User: How can a nanobody grip a site where aromatic and aliphatic side chains lie among charged and polar ones? It has to cover the greasy surface without leaving buried polar groups unpaired. The target is a hydrolase from Eubacteriales.

Target sequence: MNRQENVKKFEELLSQVDREGMPQLLEYIRDKSDFYTAPASTRFHLSTEGGLLQHSLNVYECLQRKAQADTVWHDILTAAGKDALIICPLLHDLCKTHFYKIDFKNQKTYDPEKVKAAERWQVKKDNAGAFIWESVPCYTVDDRVPYGHGEKSVMMIEQFMRLTGPERFAIRWHMGFSEPKELHLQLTQAMSKYPLILALHEADQEASTLLEDEKDNRAWLTDEGRTQAGQSEGCDFQEAEAIGGEATAE

Starting nanobody: QLQLQESGPGLVKPSETLSLTCTVSGGSVSSDYVLWGWIRQPPGKGLEWIGDIYNFGITNYNPSLENRVTISVDTSKNQFSLKLSSVTAADTAVYYCARIEINYRRGKVKLVRGQGTLVTVSS

Predicted complex (target, then binder):
């Protein structure tokens, strides 16, 4: 990822939106948040620095392509308006700033220099040799808001600028059917009223699945690729945070 | 060579605010992608992360402490600080300041800390 180019593109796109509070929101994102350095913790393929920014731009690109396609989406997304097609994809995951916490885990270390520097009573042996127990730093995902990420993003954005009804609903419900089952009827009704919700949710999934997977997932989209993928080794889906299988943002 | 030096009172009365400063030399608190943080080790217990701050002011705190913790950075002095309010005897610990880097792809944290300073909470 080229972070500097991504930052420039992100800020240029949002600056095209003539909305009160946008300059203050951009200042917050740049100067008061970790948005440009945070990973996209919901997908293991963007677990590197700047993954959140890259994911947001990928969702933007997917939504733009959907709006330009000769499908039912063209008229629907044209009606949603240019500003919504910039704001929603770029800001929908603002809630993923500051999502980590640091912890410490004990592990054996066989490093001769560390073992030699340790106190004699700390040195132990096993079948792999002399070692010490050391406390090593690690991180875990902050799960204080494991659902309702859209609500948090809306709340954070509206500290600086007002969202339209369709924009607010699209960001609020962008997780789609990852919401608790109790909310699925409300979600379906919201999608019926505001198709932008479905479009943003689809773009989010498309970005994660088709643009952010380091495996060549596009081979699944061709007749030749489908045959090859069915017979190739290593087509296992990596356990990721998203669905049932888990790869933590670590 | 990067060095981190903790400073502040070694004794704090219950209910008062513990205040520590970390002075950074051989490096800059303005470094990109670096977290400046505080950890502690109560007597006979393991290390506990308190929180950290980016040079641009964004903090992340241990949820168990977050309502009592303030971390700040002063780039003009190349320092960052910890304030822990309403202390009790349970807050007695060795306190370390640290430079933290998270490598999300490898799932690793690199942590370089100072020598530590004992803070005792006692009447």
């Amino acid at each position: 990822m080229n972070r500097q180019e991504n930052v420039k593109k992100f800020e240029e796109l949002l600056s095209q939106v003539d909305r009160e509070g946008m300059p203050q929101l951009l200042e917050y994102i740049r100067d008061k948040s970790d948005f440009y350095t945070a990973p996209a913790s919901t997908r293991f393929h963007l677990s590197t620095e700047g993954g959140l920014l890259q994911h947001s731009l990928n969702v933007y690109e997917c939504l733009q392509r959907k709006a330009q396609a000769d499908t039912v989406w063209h008229d629907i997304l044209t009606a949603a308006g240019k500003d919504a097609l910039i704001i929603c994809p770029l800001l929908h995951d603002l809630c993923k700033t500051h999502f980590y916490k640091i912890d410490f885990k004990n592990q054996k270390t066989y490093d001769p220099e560390k073992v030699k520097a340790a106190e004699r009573w700390q040195v132990k042996k096993d079948n792999a040799g002399a070692f010490i127990w050391e406390s090593v730093p690690c991180y875990t995902v902050d799960d204080r808001v494991p659902y309702g990420h859209g609500e948090k993003s809306v709340m954070m954005i509206e500290q600086f600028m007002r969202l339209t009804g369709p924009e607010r609903f699209a960001i609020r419900w962008h997780m789609g059917f990852s919401e608790p089952k109790e909310l699925h009827l409300q979600l379906t009704q919201a999608m019926s009223k505001y198709p932008l919700i479905l479009a943003l949710h689809e773009a989010d999934q498309e970005a994660s699945t088709l643009l952010e997977d380091e495996k060549d997932n596009r081979a699944w989209l061709t007749d030749e690729g489908r045959t090859q993928a069915g017979q190739s080794e290593g087509c296992d889906f990596q356990e990721a945070e998203a669905i049932g299988g888990e790869a933590t943002a670590e | 060579q990067l060095q981190l030096q903790e400073s502040g009172p070694g004794l704090v009365k219950p209910s008062e605010t513990l205040s520590l400063t970390c002075t950074v030399s051989g490096g800059s608190v303005s470094s990109d992608y670096v977290l400046w943080g505080w950890i502690r080790q109560p007597p006979g217990k393991g290390l506990e992360w308190i929180g950290d701050i980016y040079n641009f002011g964004i903090t992340n705190y241990n949820p168990s402490l977050e309502n009592r913790v303030t971390i700040s950075v002063d780039t003009s002095k190349n320092q960052f600080s910890l304030k822990l309010s309403s202390v009790t005897a349970a807050d007695t610990a060795v306190y370390y300041c640290a430079r933290i880097e998270i490598n999300y792809r490898r799932g690793k944290v690199k942590l370089v800390r100072g020598q530590g300073t004992l803070v005792t909470v006692s009447s």

Reply: Each variant is compared with the baseline, the best design so far. All structures come from modelling, and effects on binding are predicted from those interfaces rather than measured. Numbering is sequential along each chain, not by an antibody scheme.

User: What does Y54H do in CDR2?

Reply: It ranks about the same, so the baseline stays. Binder Y54 grazes target D34, while histidine brushes target Y28 and H98. The pose shifts, and contacts gained and lost elsewhere may offset each other.

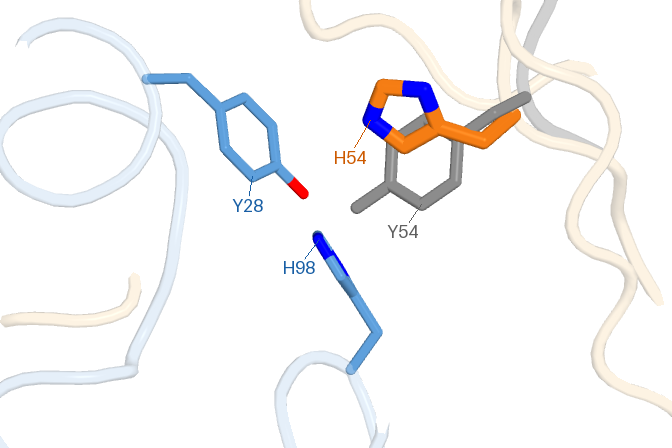
Y54H beside target Y28 and H98, with the old side chain gray, the new one orange and target residues blue. Each close-up shows one of several predicted models, with close polar atoms joined by dashes; the text follows the consensus of the predictions, so the two can differ.

User: And V109A in CDR3?

Reply: That is a predicted loss. Valine rests against target P137, C138 and Y139, which alanine is probably too short to cover, though the variant has no reliable pose.

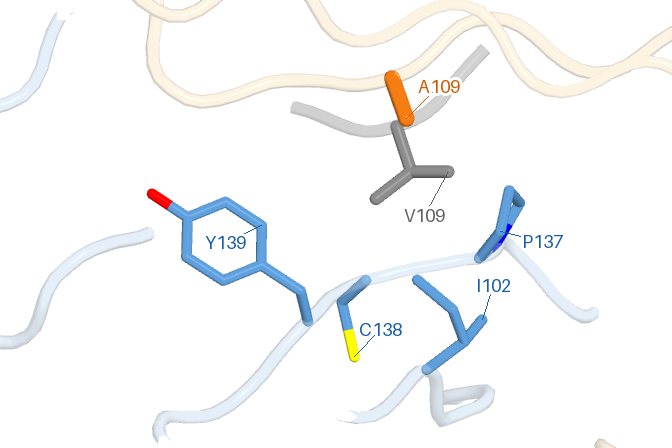
V109A with target I102, P137, C138 and Y139.

User: What about D32S in CDR1?

Reply: D32S ranks better and joins the baseline. Neither residue holds a steady contact, so the effect looks indirect. In the shifted pose, binder Y33 meets target Y28 and F160, binder F56 trades target K32 for Q159, and binder Y104 leaves target P39.

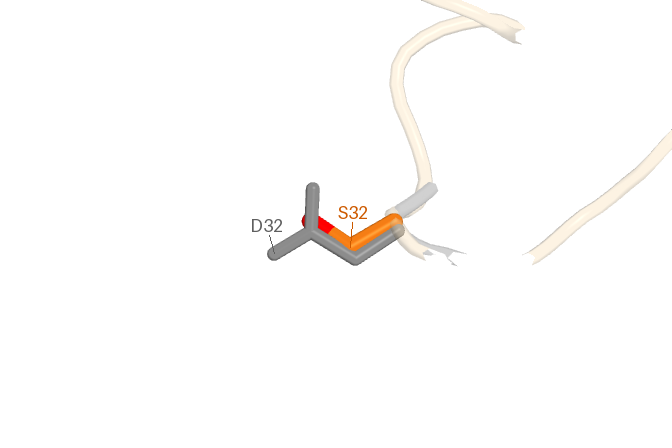
D32S, with no target residue near enough to draw.

User: How does F56H+Y104F fare?

Reply: It ranks far worse. Binder F56 lies against target M156 and Q159. Binder Y104 nestles among target K32, S33, D34, H98 and Y139, hydrogen-bonding to that histidine. The variant cannot be placed confidently, and this pair alone cannot separate the two effects.

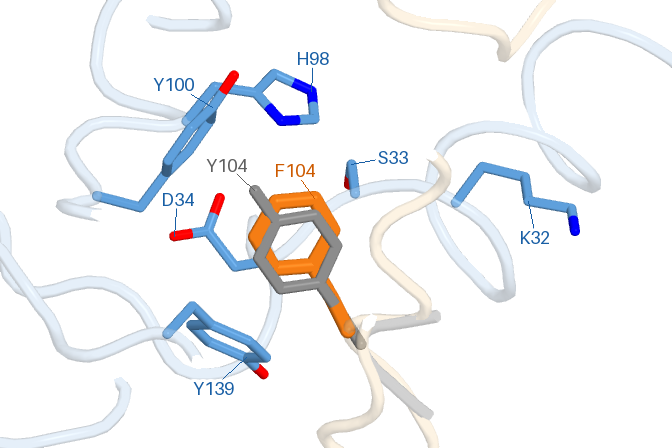
Y104F with target K32, S33, D34, H98, Y100 and Y139.

User: What happens with the binder's I102F?

Reply: It is expected to reduce affinity sharply. This CDR3 isoleucine fits against target Y100 and Y139. A rigid phenyl ring may crowd them, although there is no dependable pose to show it.

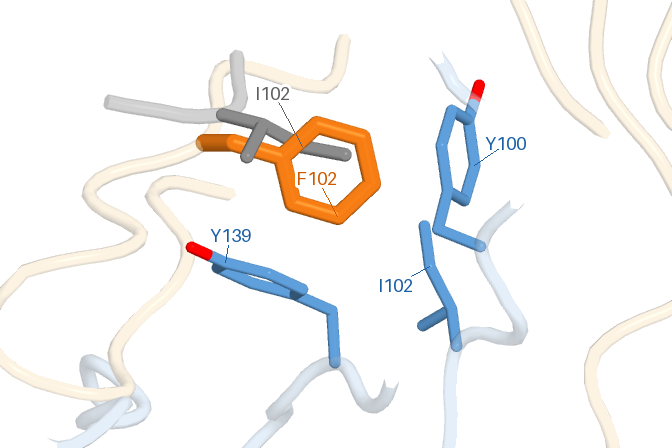
Binder I102F with target Y100, I102 and Y139.

User: And Y54H+Y104I?

Reply: The pair is a large predicted loss, with an uncertain pose. In this baseline, both binder tyrosines touch and hydrogen-bond to target H98, a bond isoleucine cannot make. Y54H is neutral in the starting design, but Y54 lacks that bond there, so either mutation could contribute here.

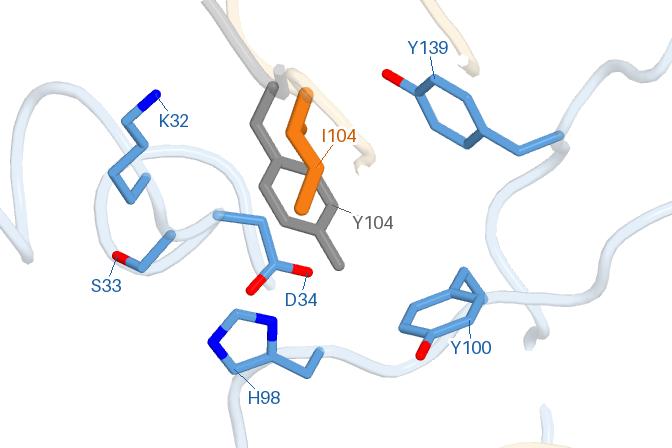
Y104I among target K32, S33, D34, H98, Y100 and Y139.

User: What does R105K do in CDR3?

Reply: The ranking is essentially unchanged, and arginine stays. Both side chains form a salt bridge with target D31, suggesting that either positive group serves.

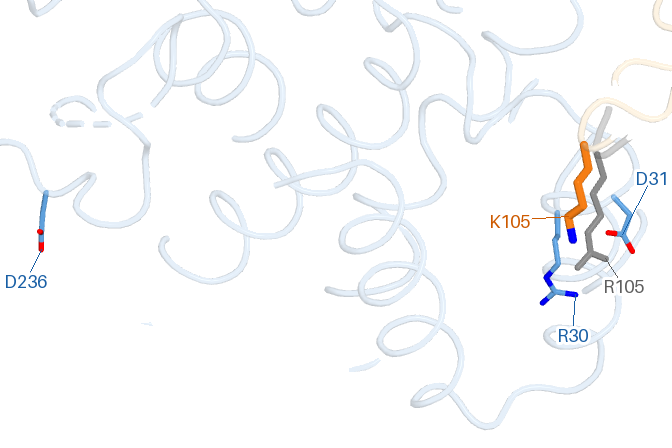
R105K with target R30, D31 and D236.

User: How about Y104E?

Reply: It ranks far worse and yields no trustworthy pose. Glutamate removes the ring that sits against target H98 and Y139, and could put negative charge near target D34. Both plausibly hurt.

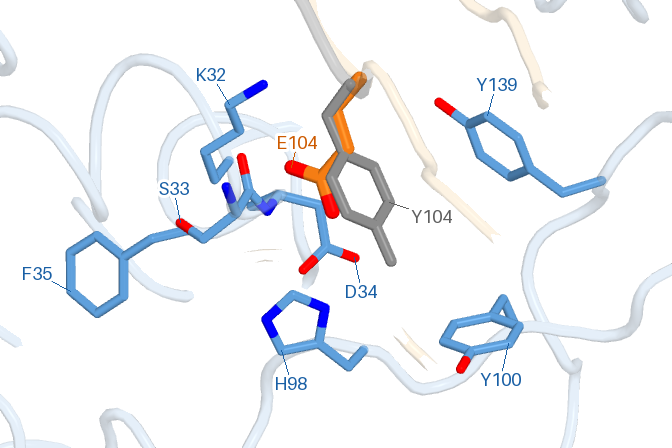
Y104E with target residues including K32, D34, H98 and Y139.

User: And L35W in CDR1?

Reply: L35W ranks worse. Leucine only skims target Y100, whereas tryptophan leans on target H98 in a shifted pose. Accommodating its bulk may cost more than the contact returns.

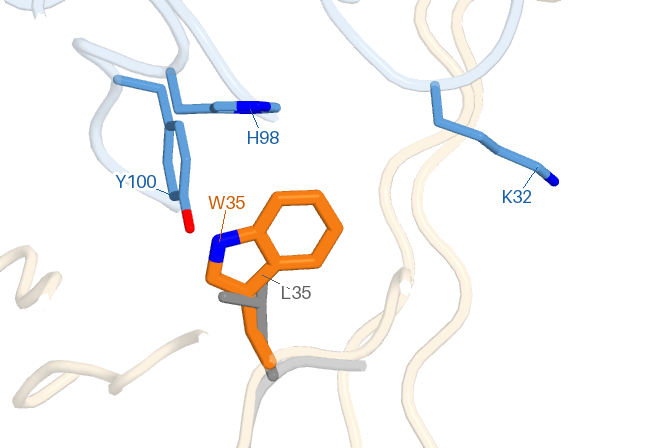
L35W with target K32, H98 and Y100.

User: What comes of Y54S+V112T?

Reply: A large loss is predicted, and the pose is unresolved. Serine probably cannot reach target H98 as binder Y54 does. Binder V112, in CDR3, has no stable target contact, but its mutation could still matter indirectly.

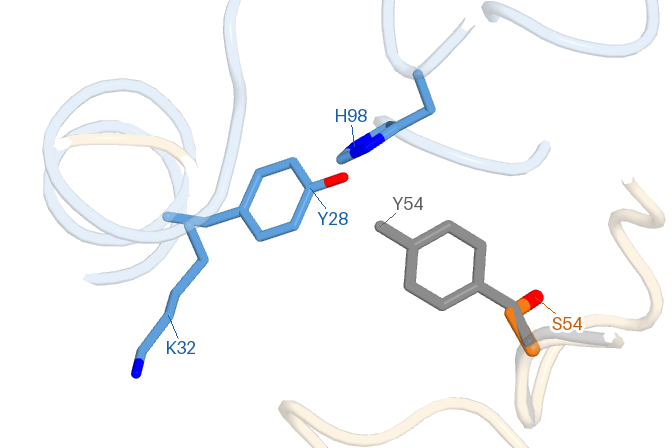
Y54S with target Y28, K32 and H98.

User: What about F56H alone?

Reply: It is expected to reduce affinity. Phenylalanine covers target M156 and Q159, while histidine hardly reaches the latter. As the pose moves, binder Y33 leaves target Y28 and F160, and binder I58 leaves target K152. A smaller, more polar ring seems a poorer partner for methionine.

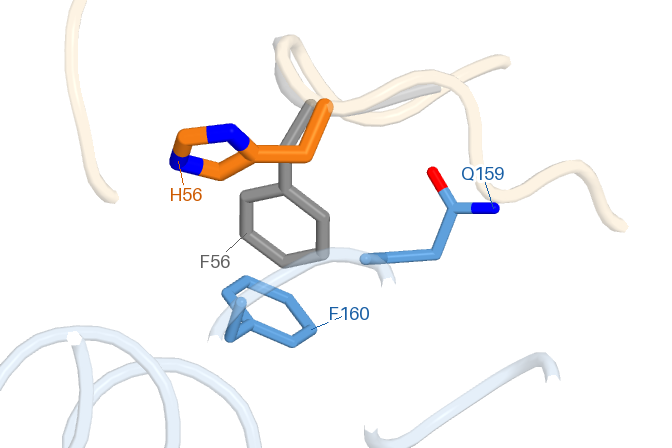
F56H with target Q159 and F160.

User: How does L35S+R106V fare?

Reply: It ranks far better, and both mutations enter the baseline. Binder S35 hydrogen-bonds to target Y100, which leucine only grazes. Neither arginine nor valine at CDR3 position 106 makes a steady contact.

The pose also adjusts. Binder Y54 gains packing and a hydrogen bond with target Y100, and the binder's S32 backbone bonds to target Y28. Meanwhile binder F56 gives up target Q159, and binder I58 gives up target K152 and M156. A small hydroxyl side chain may let the target tyrosine settle among polar partners, but neither mutation is tested alone, so the credit belongs to the pair.

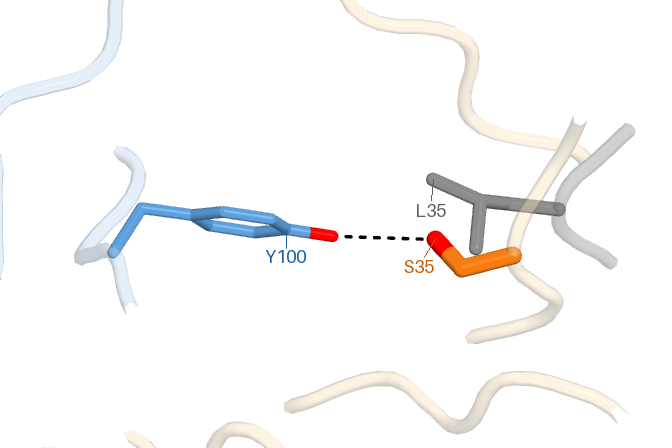
L35S with target Y100.

User: And I58Q in CDR2?

Reply: That brings a large predicted loss. Isoleucine sits against target C95, H98 and F99. In a shifted pose, glutamine instead meets target R30 and Y36 and bonds to the backbone of target S33, while binder S32 and Y33 lose target Y28. The original, largely nonpolar patch probably suits a hydrocarbon better than an amide.

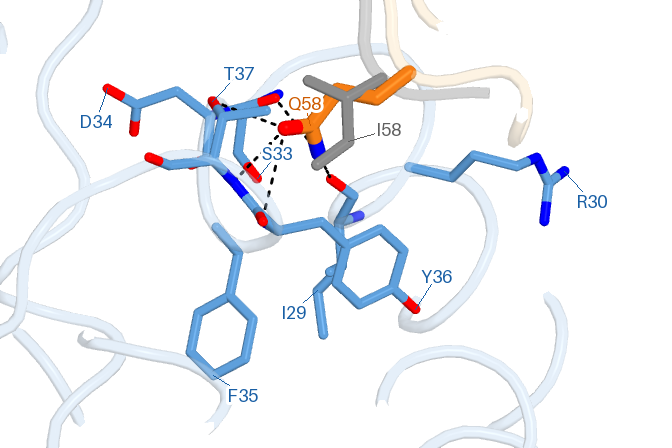
I58Q with target residues including R30, S33 and Y36.

User: What does Y33K+E101M do?

Reply: It ranks far worse. Binder Y33 lies on target Y28 and K32, and binder E101 forms a salt bridge with that same lysine. Afterwards the pose shifts, binder K33 merely brushes target D31, and binder M101 has no steady partner. Lost ring packing and lost charge pairing may both count.

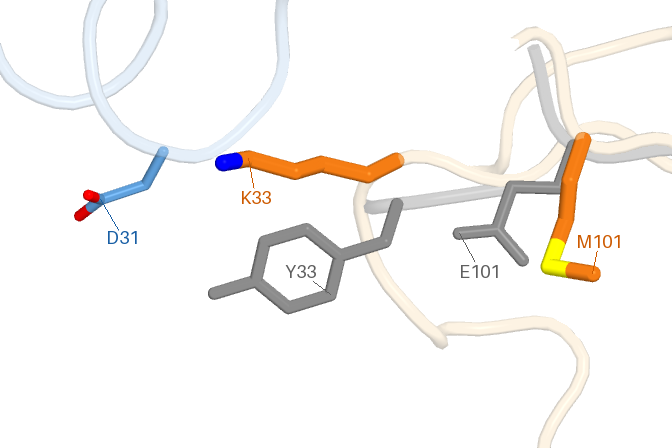
Y33K+E101M with target D31.

User: How about Y54R?

Reply: Affinity is expected to fall steeply. Tyrosine packs against and hydrogen-bonds to both target H98 and Y100. Arginine makes only glancing contact with target D34, T37 and Y100 in an altered pose. A flexible cation apparently cannot replace the ring and its hydroxyl.

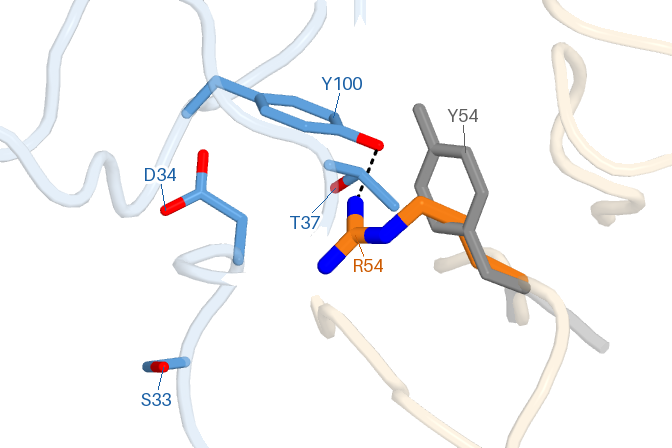
Y54R with target S33, D34, T37 and Y100.

User: And Y54I+F56D?

Reply: This variant ranks far worse. Binder Y54 engages target H98 and Y100, and binder F56 engages target H98 and M156, but neither replacement keeps a steady contact. The pose moves and CDR1 loses target Y28 and Q159. Removing both rings while adding a charge likely undoes the fit of CDR2.

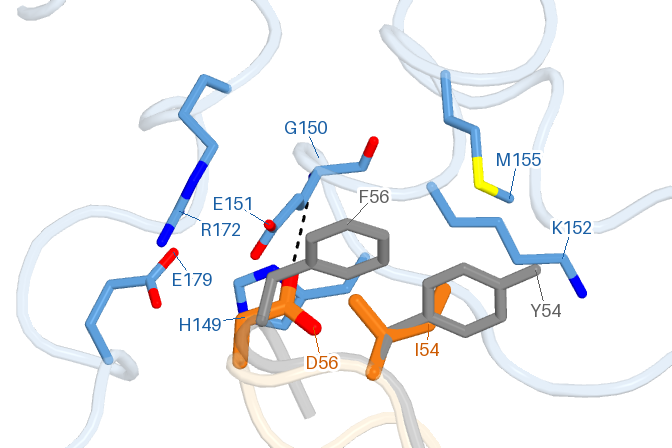
Y54I+F56D with target residues including E151, K152 and M155.

User: What about Y104F alone?

Reply: It is a large predicted loss. Phenylalanine keeps the tyrosine's packing partners and adds target Y100, but lacks the hydrogen bond to target H98. Binder Y54 loses its own bond to that histidine too. Since only a hydroxyl is removed, these polar links appear to supply something packing cannot.

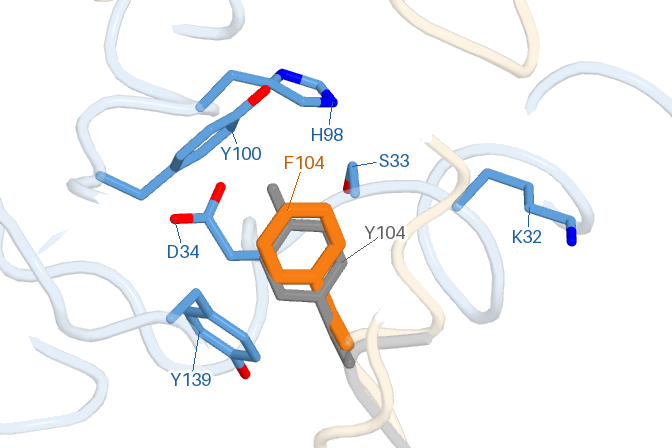
Y104F amid target K32, S33, D34, H98, Y100 and Y139.

User: Which design ranks best overall?

Reply: The one carrying D32S+L35S+R106V, which ranks far better than the start and has a confidently predicted interface.

Final nanobody: QLQLQESGPGLVKPSETLSLTCTVSGGSVSSSYVSWGWIRQPPGKGLEWIGDIYNFGITNYNPSLENRVTISVDTSKNQFSLKLSSVTAADTAVYYCARIEINYRVGKVKLVRGQGTLVTVSS

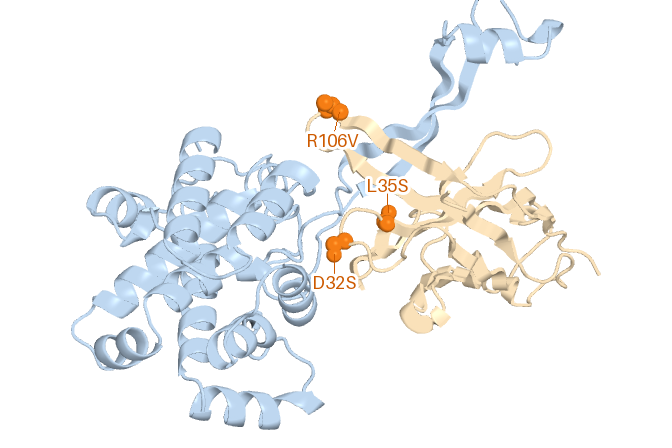
The final complex, with the target pale blue, the binder pale orange and side chains that differ from the start as orange spheres.

User: What does this target want from a binder?

Reply: The predictions favor combining packing with hydrogen bonds around target H98 and Y100. That means tyrosines at binder positions 54 and 104, with binder S35, D52 and N60 as further polar partners. Serine is also preferred to aspartate at binder position 32, while support for S35 comes only together with V106.

Around that center, they favor aromatic rings at binder positions 33 and 56 and branched aliphatic side chains at 58, 102 and 109. Binder E101 and E66 pair with target K32 and R144, respectively. Binder I39, L47 and L111 cover target F104, and binder W49 lies on target K101 and I102, though no variant probes those packing contacts or E66.

On the binder, the predictions argue against extra bulk at 35 or 102, trimming 109 to alanine, more polar residues at 56 or 58, arginine at 54, and losing the tyrosine hydroxyl at 104.